# Shaping a nanobody against a DUF2564 family protein

A phenylalanine projects from a helix of the target, a DUF2564 family protein, and the starting nanobody gathers its CDR2 loop around that ring. Every structure and binding outcome here comes from computation, not measurement.

Target sequence: MGSHVNDFEEVKFRVETAQKMVGSATITMDPESLEHATNAVESARSQLEIMKSVATDLDEPFLINEEKKLSQCEHQLHEAKH

Starting nanobody: EVQLVESGGGLVQPGRSLTLSCAASGFISKYYSMGWYRQAPGKQRELVAAIFGDVTFYADSVKGRFTISRDNAKNSIYLQMNSLRPEDTALYYCAIEDFSPPRGPFPDGVEYWGQGTQVTVSS

The predicted pose of the binder on its target:
């Protein structure tokens, strides 16, 4: 149970945080909320890519699920800004 | 400017409990997470627990023993540490990750740190 388990939990935390911030920002639509949501999404993306770089085949279902969630956040932000 | 003040550290025997507190003052945007990091001598600082709204994180080494909580009225977070072990000995820092622009002073997103409170678990 090394840092691998902590990396999963941290990715999950950052993706869930991003989801909540995007949800709030797409309701309020104010520039500050959108900027903070963007930063949360970028932070989650960075951590997810680190996890992918050290992942094993056993991690694939987790990574696919988190990638789907985060891609949806990125899409929602793109639509909200344009 | 944001200031963070930790308290509650001390010397305790293995198996005992401590509660750490962190009070934040100054202006903080409503879009931030708070957390506890720890650093033992000769080791890197590690994230122990974090909270954003109702979303929480716990390092595997502390799951089931530590609980983070937040009191929004006091701009404070707490770390309840139960069943303490000698390996929990460290300087514990409160931190705020403000989701400011991605290129702030801390690439990891942490913008504000406290001075730390020492926890020592020893016989």
């Amino acid at each position: 149970m090394g840092s691998h388990v902590n990396d999963f939990e941290e990715v999950k935390f950052r993706v869930e945080t991003a989801q909540k911030m995007v949800g709030s920002a797409t309701i309020t639509m104010d520039p500050e909320s959108l900027e903070h949501a963007t930063n949360a999404v970028e932070s989650a993306r960075s951590q997810l890519e680190i996890m992918k770089s050290v992942a094993t085949d056993l991690d694939e279902p987790f990574l696919i699920n988190e990638e789907k969630k985060l891609s949806q956040c990125e899409h929602q932000l793109h639509e909200a800004k344009h | 400017e944001v200031q963070l003040v930790e308290s509650g550290g001390g010397l305790v025997q293995p198996g005992r409990s401590l509660t750490l507190s962190c009070a934040a003052s100054g202006f903080i945007s409503k879009y931030y997470s708070m957390g506890w990091y720890r650093q033992a001598p000769g080791k890197q600082r590690e994230l122990v627990a974090a909270i954003f709204g109702d979303v929480t994180f716990y390092a595997d080494s502390v799951k089931g023993r530590f609980t983070i909580s937040r009191d929004n009225a006091k701009n404070s977070i707490y770390l309840q540490m139960n069943s303490l072990r000698p390996e929990d000995t460290a300087l514990y820092y409160c931190a705020i990750e403000d989701f400011s622009p991605p290129r702030g002073p801390f690439p990891d997103g942490v913008e504000y740190w406290g001075q730390g409170t020492q926890v020592t678990v020893s016989s």

Residues are numbered sequentially along each chain, not by an antibody scheme, making that ring the target's Phe13. Each step makes substitutions in the current lead, the best binder so far, and is judged against it. Substitutions carry forward only where stated.

## CDR2 and its neighboring loops

Q: Binder Val55 rests against target Phe13, Glu16 and Lys20. What does V55I do?

A: It ranks about the same. Isoleucine keeps those neighbors, so its extra carbon seems to add little. Elsewhere, binder Lys63 loses its salt bridge to target Glu9.

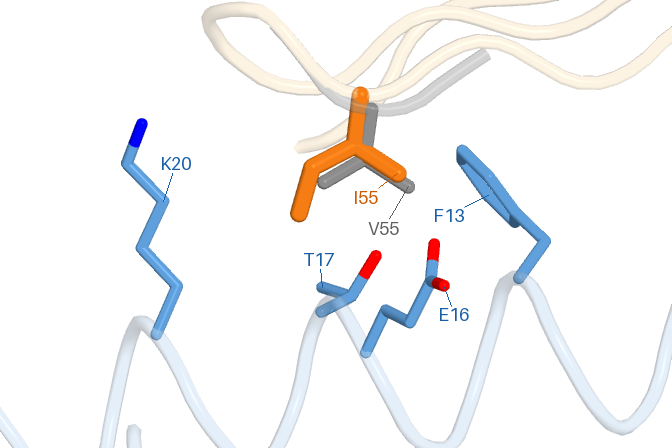
V55I near target Phe13, Glu16 and Lys20, with the old side chain gray, the new one orange and target residues blue. Each close-up shows one of several predicted models, with close polar atoms joined by dashes; some don't hold up in repeat predictions, and the text doesn't count them.

Q: Neither binder Gly53 in CDR2 nor Pro105 in CDR3 steadily touches the target. How does G53D/P105F fare?

A: It is a far better predicted binder and becomes the current lead. Asp53 forms a salt bridge with target Lys20, while Phe105 has no steady contact in this model. Charge pairing or altered loop shape may help, but neither substitution is tested alone.

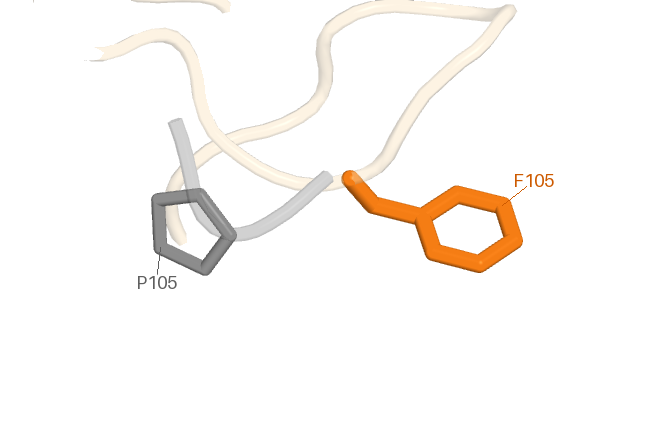
P105F, with the previous binder overlaid on the new pose.

Q: In CDR1, binder Tyr31 lies against target Met21, Glu32, Ser33 and His36, hydrogen bonding to the serine. What follows from Y31Q?

A: The design ranks far worse. Gln31 retains only target His36, the pose shifts, and binder Asp53 and Asp54 lose their salt bridges to target Lys20. The broad ring probably steadies this edge.

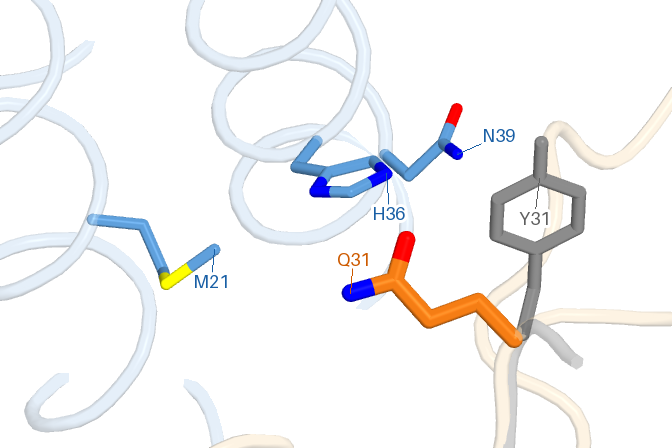
Y31Q near target Met21, His36 and Asn39.

Q: Binder Val55 still meets target Phe13, Glu16 and Lys20. How does V55I fare in the current lead?

A: This time it ranks worse. Isoleucine touches the same residues, and the contacts do not explain the drop.

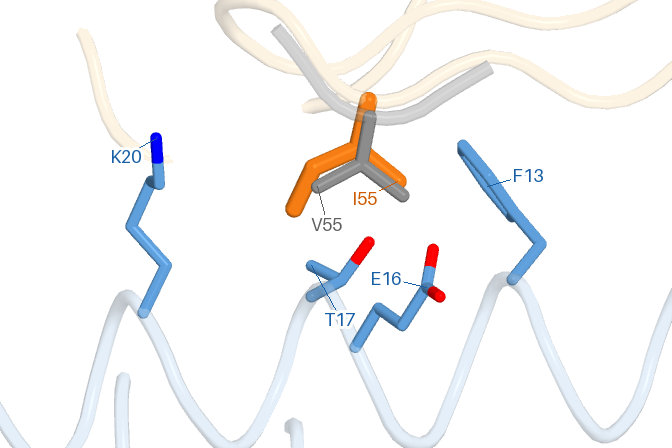
V55I beside target Phe13, Glu16 and Lys20.

Q: What if V55F puts a ring among those same target residues?

A: The result is a far poorer predicted binder. Phe55 touches target Phe13 and Glu16, but the pose shifts and target Lys20 loses both this contact and its salt bridge with binder Asp54. The ring is probably too bulky.

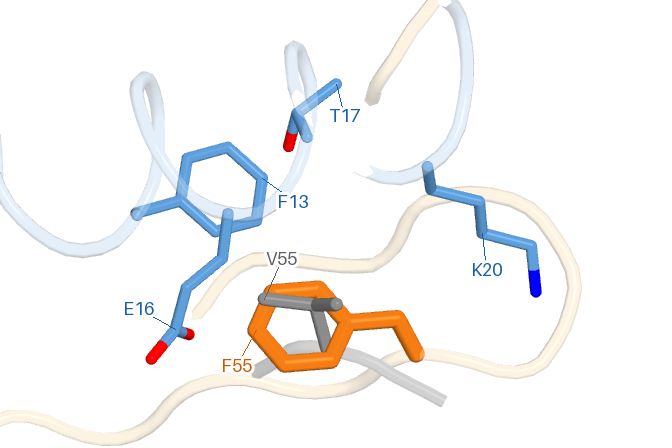
V55F beside target Phe13, Glu16 and Lys20.

## Around target Phe13 and Thr17

Q: The binder's own Ser33 touches target Phe13. What does S33M do?

A: It ranks worse. Methionine meets the same ring without gaining partners, and the contacts offer no clear reason for the decline.

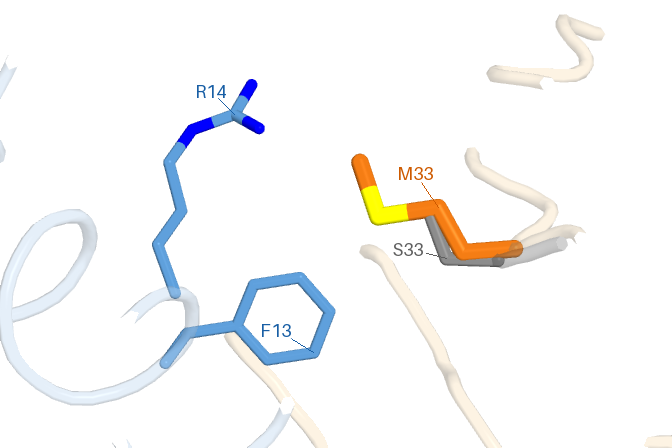
S33M near target Phe13 and Arg14.

Q: In CDR3, binder Phe99 contacts target Thr17, Met21, Asn39 and Ala40, with a backbone hydrogen bond to Asn39. How does F99M fare?

A: It ranks better and becomes the current lead. Met99 lies against target Phe13 and Thr17. Binder Pro102 reaches target Ser43 and binder Gly104 gains a backbone hydrogen bond to target Arg14, though binder Tyr31 leaves target Ser33. Removing the rigid ring may let CDR3 settle more comfortably.

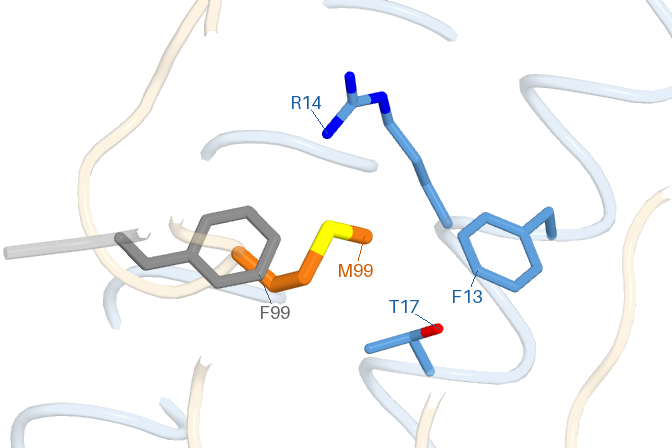
F99M near target Phe13, Arg14 and Thr17.

Q: Binder Val55 presents a nonpolar surface to target Phe13, Glu16 and Lys20. What happens with V55S?

A: This step ranks far worse. Ser55 still touches target Phe13 and hydrogen bonds to Glu16 and Lys20, but binder Met99 loses target Phe13 and binder Ser100 loses target His36. Hydrogen bonds that compete with water probably cannot replace valine's snug fit.

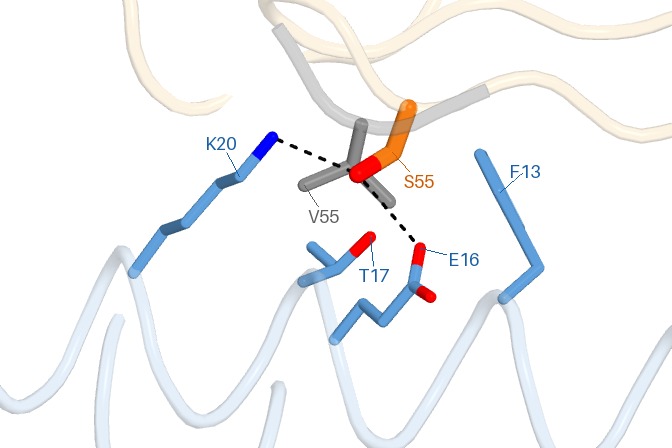
V55S beside target Phe13, Glu16 and Lys20.

Q: Binder Phe52 nestles among target Phe13, Thr17, Lys20 and Met21. What does F52Y do?

A: It gives a far poorer predicted binder. The pose is different, with Tyr52 touching target Thr17 and hydrogen bonding to His36. The original, largely nonpolar niche probably accommodates a hydroxyl poorly.

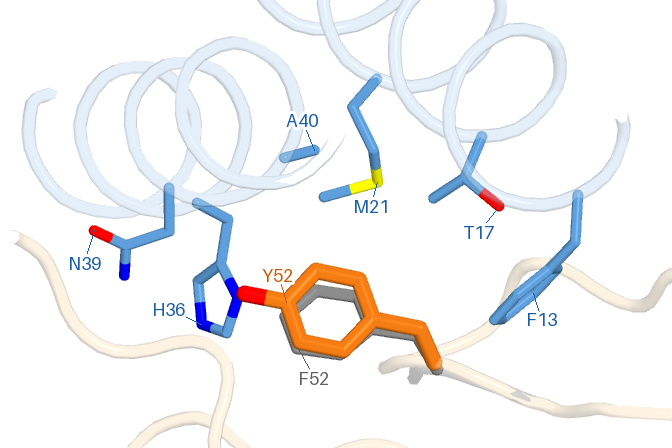
F52Y with target Phe13, Thr17, Met21 and His36.

Q: Binder Ile51 only grazes target Phe13. How does I51F fare?

A: It ranks far worse. Phe51 makes no lasting contact, and the nanobody docks differently. Isoleucine may support the shape of CDR2 from within, a role the larger ring could disturb.

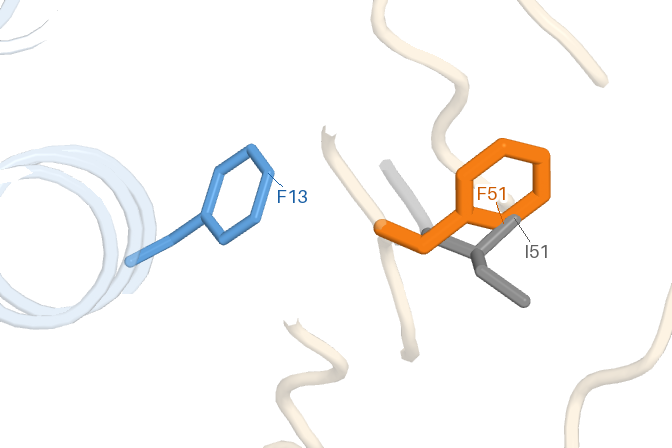
I51F with target Phe13.

## CDR3 and the CDR1 edge

Q: Binder Phe106 leans on target Glu10 and Phe13, with a backbone hydrogen bond to Glu10. What follows from F106Y?

A: The variant is a poorer predicted binder. Tyr106 has no steady contact, binder Pro102 leaves target Ser43, and binder Gly104 loses its bond to target Gln47. Accommodating the hydroxyl may displace the loop.

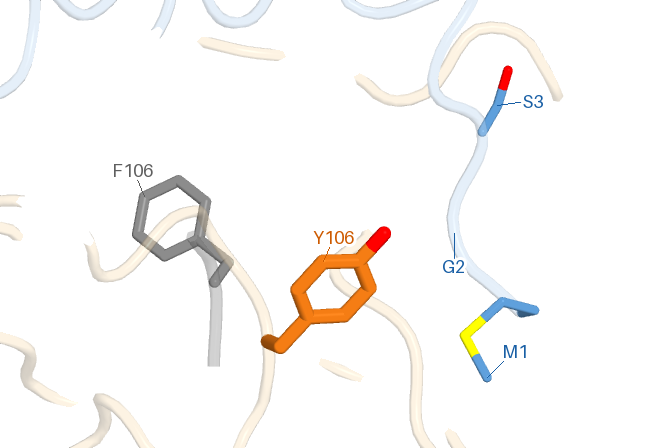
F106Y with target Met1, Gly2 and Ser3.

Q: Binder Tyr31 touches target Met21 and His36, while binder Gly104 makes backbone hydrogen bonds to target Arg14 and Gln47. What does Y31K/G104A do?

A: It ranks far worse. Neither new residue holds a contact, the pose shifts, and binder Phe52 and Val55 leave target Phe13. Losing the aromatic ring, glycine's flexibility or both could be responsible.

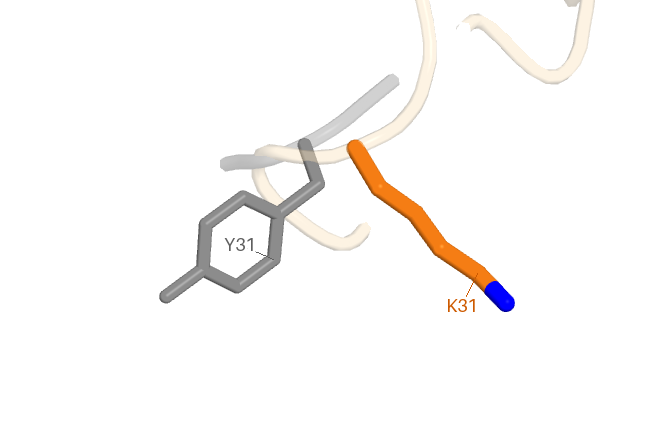
Y31K, with the previous binder overlaid on the new pose.

Q: Binder Met99 lies against target Phe13 and Thr17. How does M99D fare?

A: Its rank is essentially unchanged, and Met99 stays. Asp99 touches and hydrogen bonds to target His36, with a backbone bond to Asn39. Binder Tyr31 regains target Ser33, while binder Ser100 loses target His36 and binder Gly104 its bond to target Arg14. Gains and losses plausibly cancel.

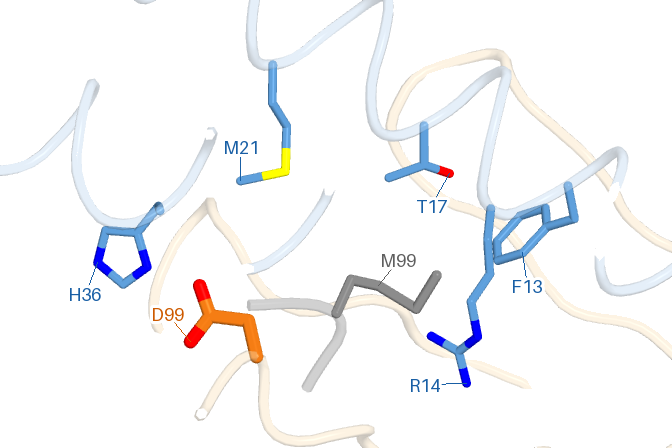
M99D with target Phe13, Thr17 and His36.

## The CDR2 patch and the flanking loops

Q: Binder Val55 sits against target Phe13, Glu16 and Lys20, and binder Pro101 just brushes target Asn39. What happens with V55S/P101D?

A: The pair ranks worse. Ser55 keeps target Phe13 and hydrogen bonds to Glu16, while Asp101 only skims target Ser43. Binder Phe106 loses its backbone bond to target Glu10. The drop is smaller than with V55S alone, so P101D may compensate, though its contacts do not show how.

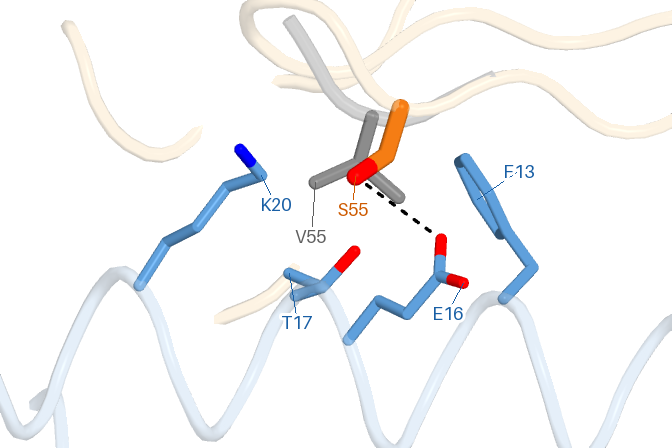
V55S near target Phe13, Glu16 and Lys20.

Q: What if V55E replaces that valine beside target Phe13, Glu16 and Lys20?

A: The design ranks far worse, and no reliable pose emerges. Glutamate could in principle pair with target Lys20, but placing its charge beside Phe13 and the acidic Glu16 probably costs more.

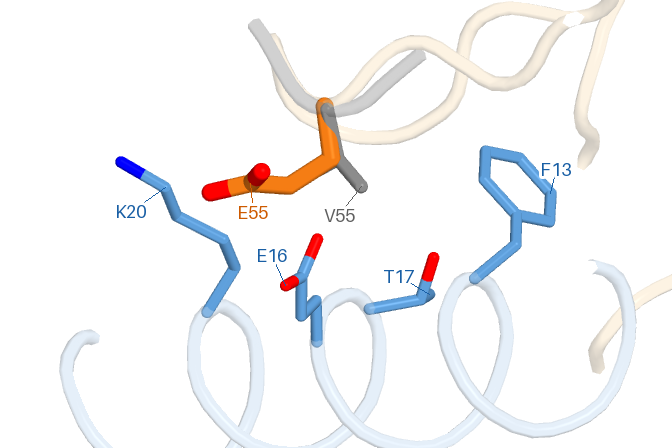
V55E overlaid on the earlier pose, with target Phe13, Glu16 and Lys20.

Q: Binder Ser100 touches and hydrogen bonds to target His36, and binder Val55 has its usual neighbors. How does V55S/S100G fare?

A: It is a far poorer predicted binder. Ser55 touches target Phe13 and hydrogen bonds to Glu16 and Lys20, while Gly100 scarcely reaches target Asn39. V55S alone causes a large drop, so the effect of S100G is unclear.

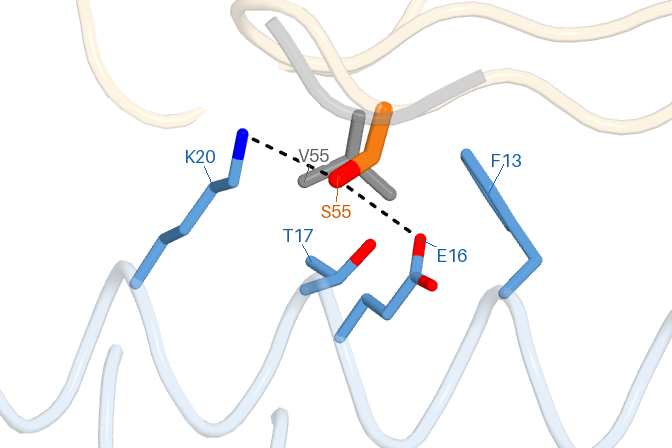
V55S with target Phe13, Glu16, Thr17 and Lys20.

Q: Binder Ile28 has no regular target partner, whereas Val55 meets target Phe13, Glu16 and Lys20. What does I28T/V55S do?

A: It ranks far worse. Thr28 likewise finds no steady partner, and Ser55 makes the same contacts as in the previous step. Losing valine is probably explanation enough.

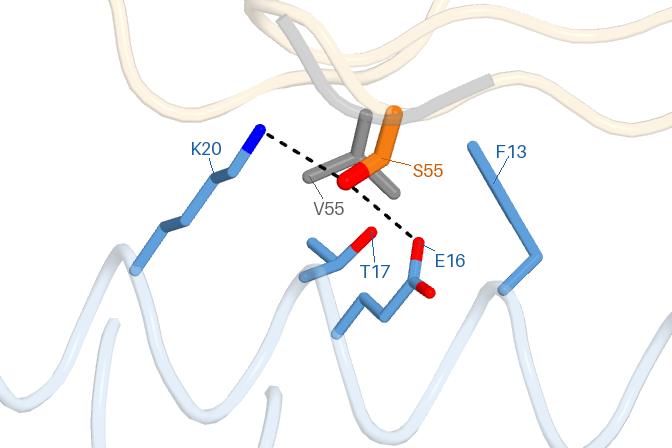
V55S alongside target Phe13, Glu16 and Lys20.

Q: Binder Tyr31 rests on target Met21 and His36, while binder Glu111 has no steady contact. What follows from Y31K/E111D?

A: The variant ranks far worse and cannot be placed with confidence. Tyrosine's loss is the likelier cause, given Y31Q, but Y31K is never tested alone.

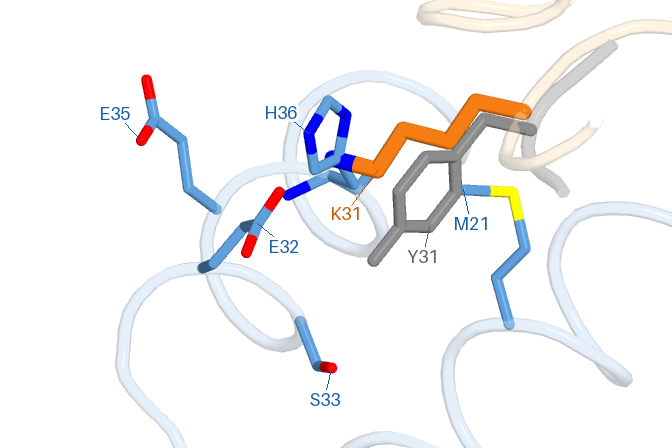
Y31K overlaid on the earlier pose, with target Met21, Glu32 and His36.

## The whole interface

The best design carries G53D/F99M/P105F. It is a far better predicted binder than the start, and its interface is modelled with moderate confidence.

Final sequence: EVQLVESGGGLVQPGRSLTLSCAASGFISKYYSMGWYRQAPGKQRELVAAIFDDVTFYADSVKGRFTISRDNAKNSIYLQMNSLRPEDTALYYCAIEDMSPPRGFFPDGVEYWGQGTQVTVSS

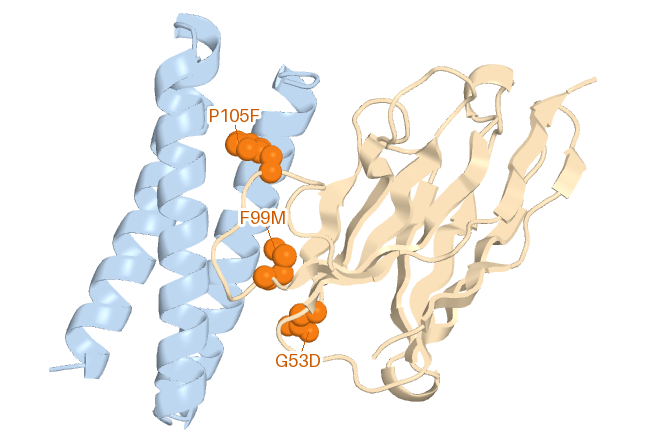
The final complex, with the target pale blue, the binder pale orange and side chains that differ from the start as orange spheres.

The predictions favor a close nonpolar fit around target Phe13, including binder Phe52, Val55, Phe57 and Phe106. Position 55 does best with compact valine: isoleucine is at most neutral, and aromatic, polar or acidic replacements rank far worse. At the edge, aromatic Tyr31 is preferred against target Met21 and His36. Binder Asp54, Lys63 and Glu97 form modelled salt bridges with target Lys20, Glu9 and Arg14, respectively, though no step tests them directly.

Binder Asp53 and Phe105 are favored as a pair. In the final model, Asp53 has no steady contact, while Phe105 lies against target Glu10, Val11, Gln47, Ile50 and Met51. Binder position 99 accepts methionine or aspartate, suggesting that shedding the ring matters more than being nonpolar.

On the binder, the predictions argue against adding hydroxyls to Phe52 or Phe106, enlarging Ser33 or Ile51, and trading Tyr31 or Val55 for a polar, nonaromatic side chain, even one that makes new hydrogen bonds.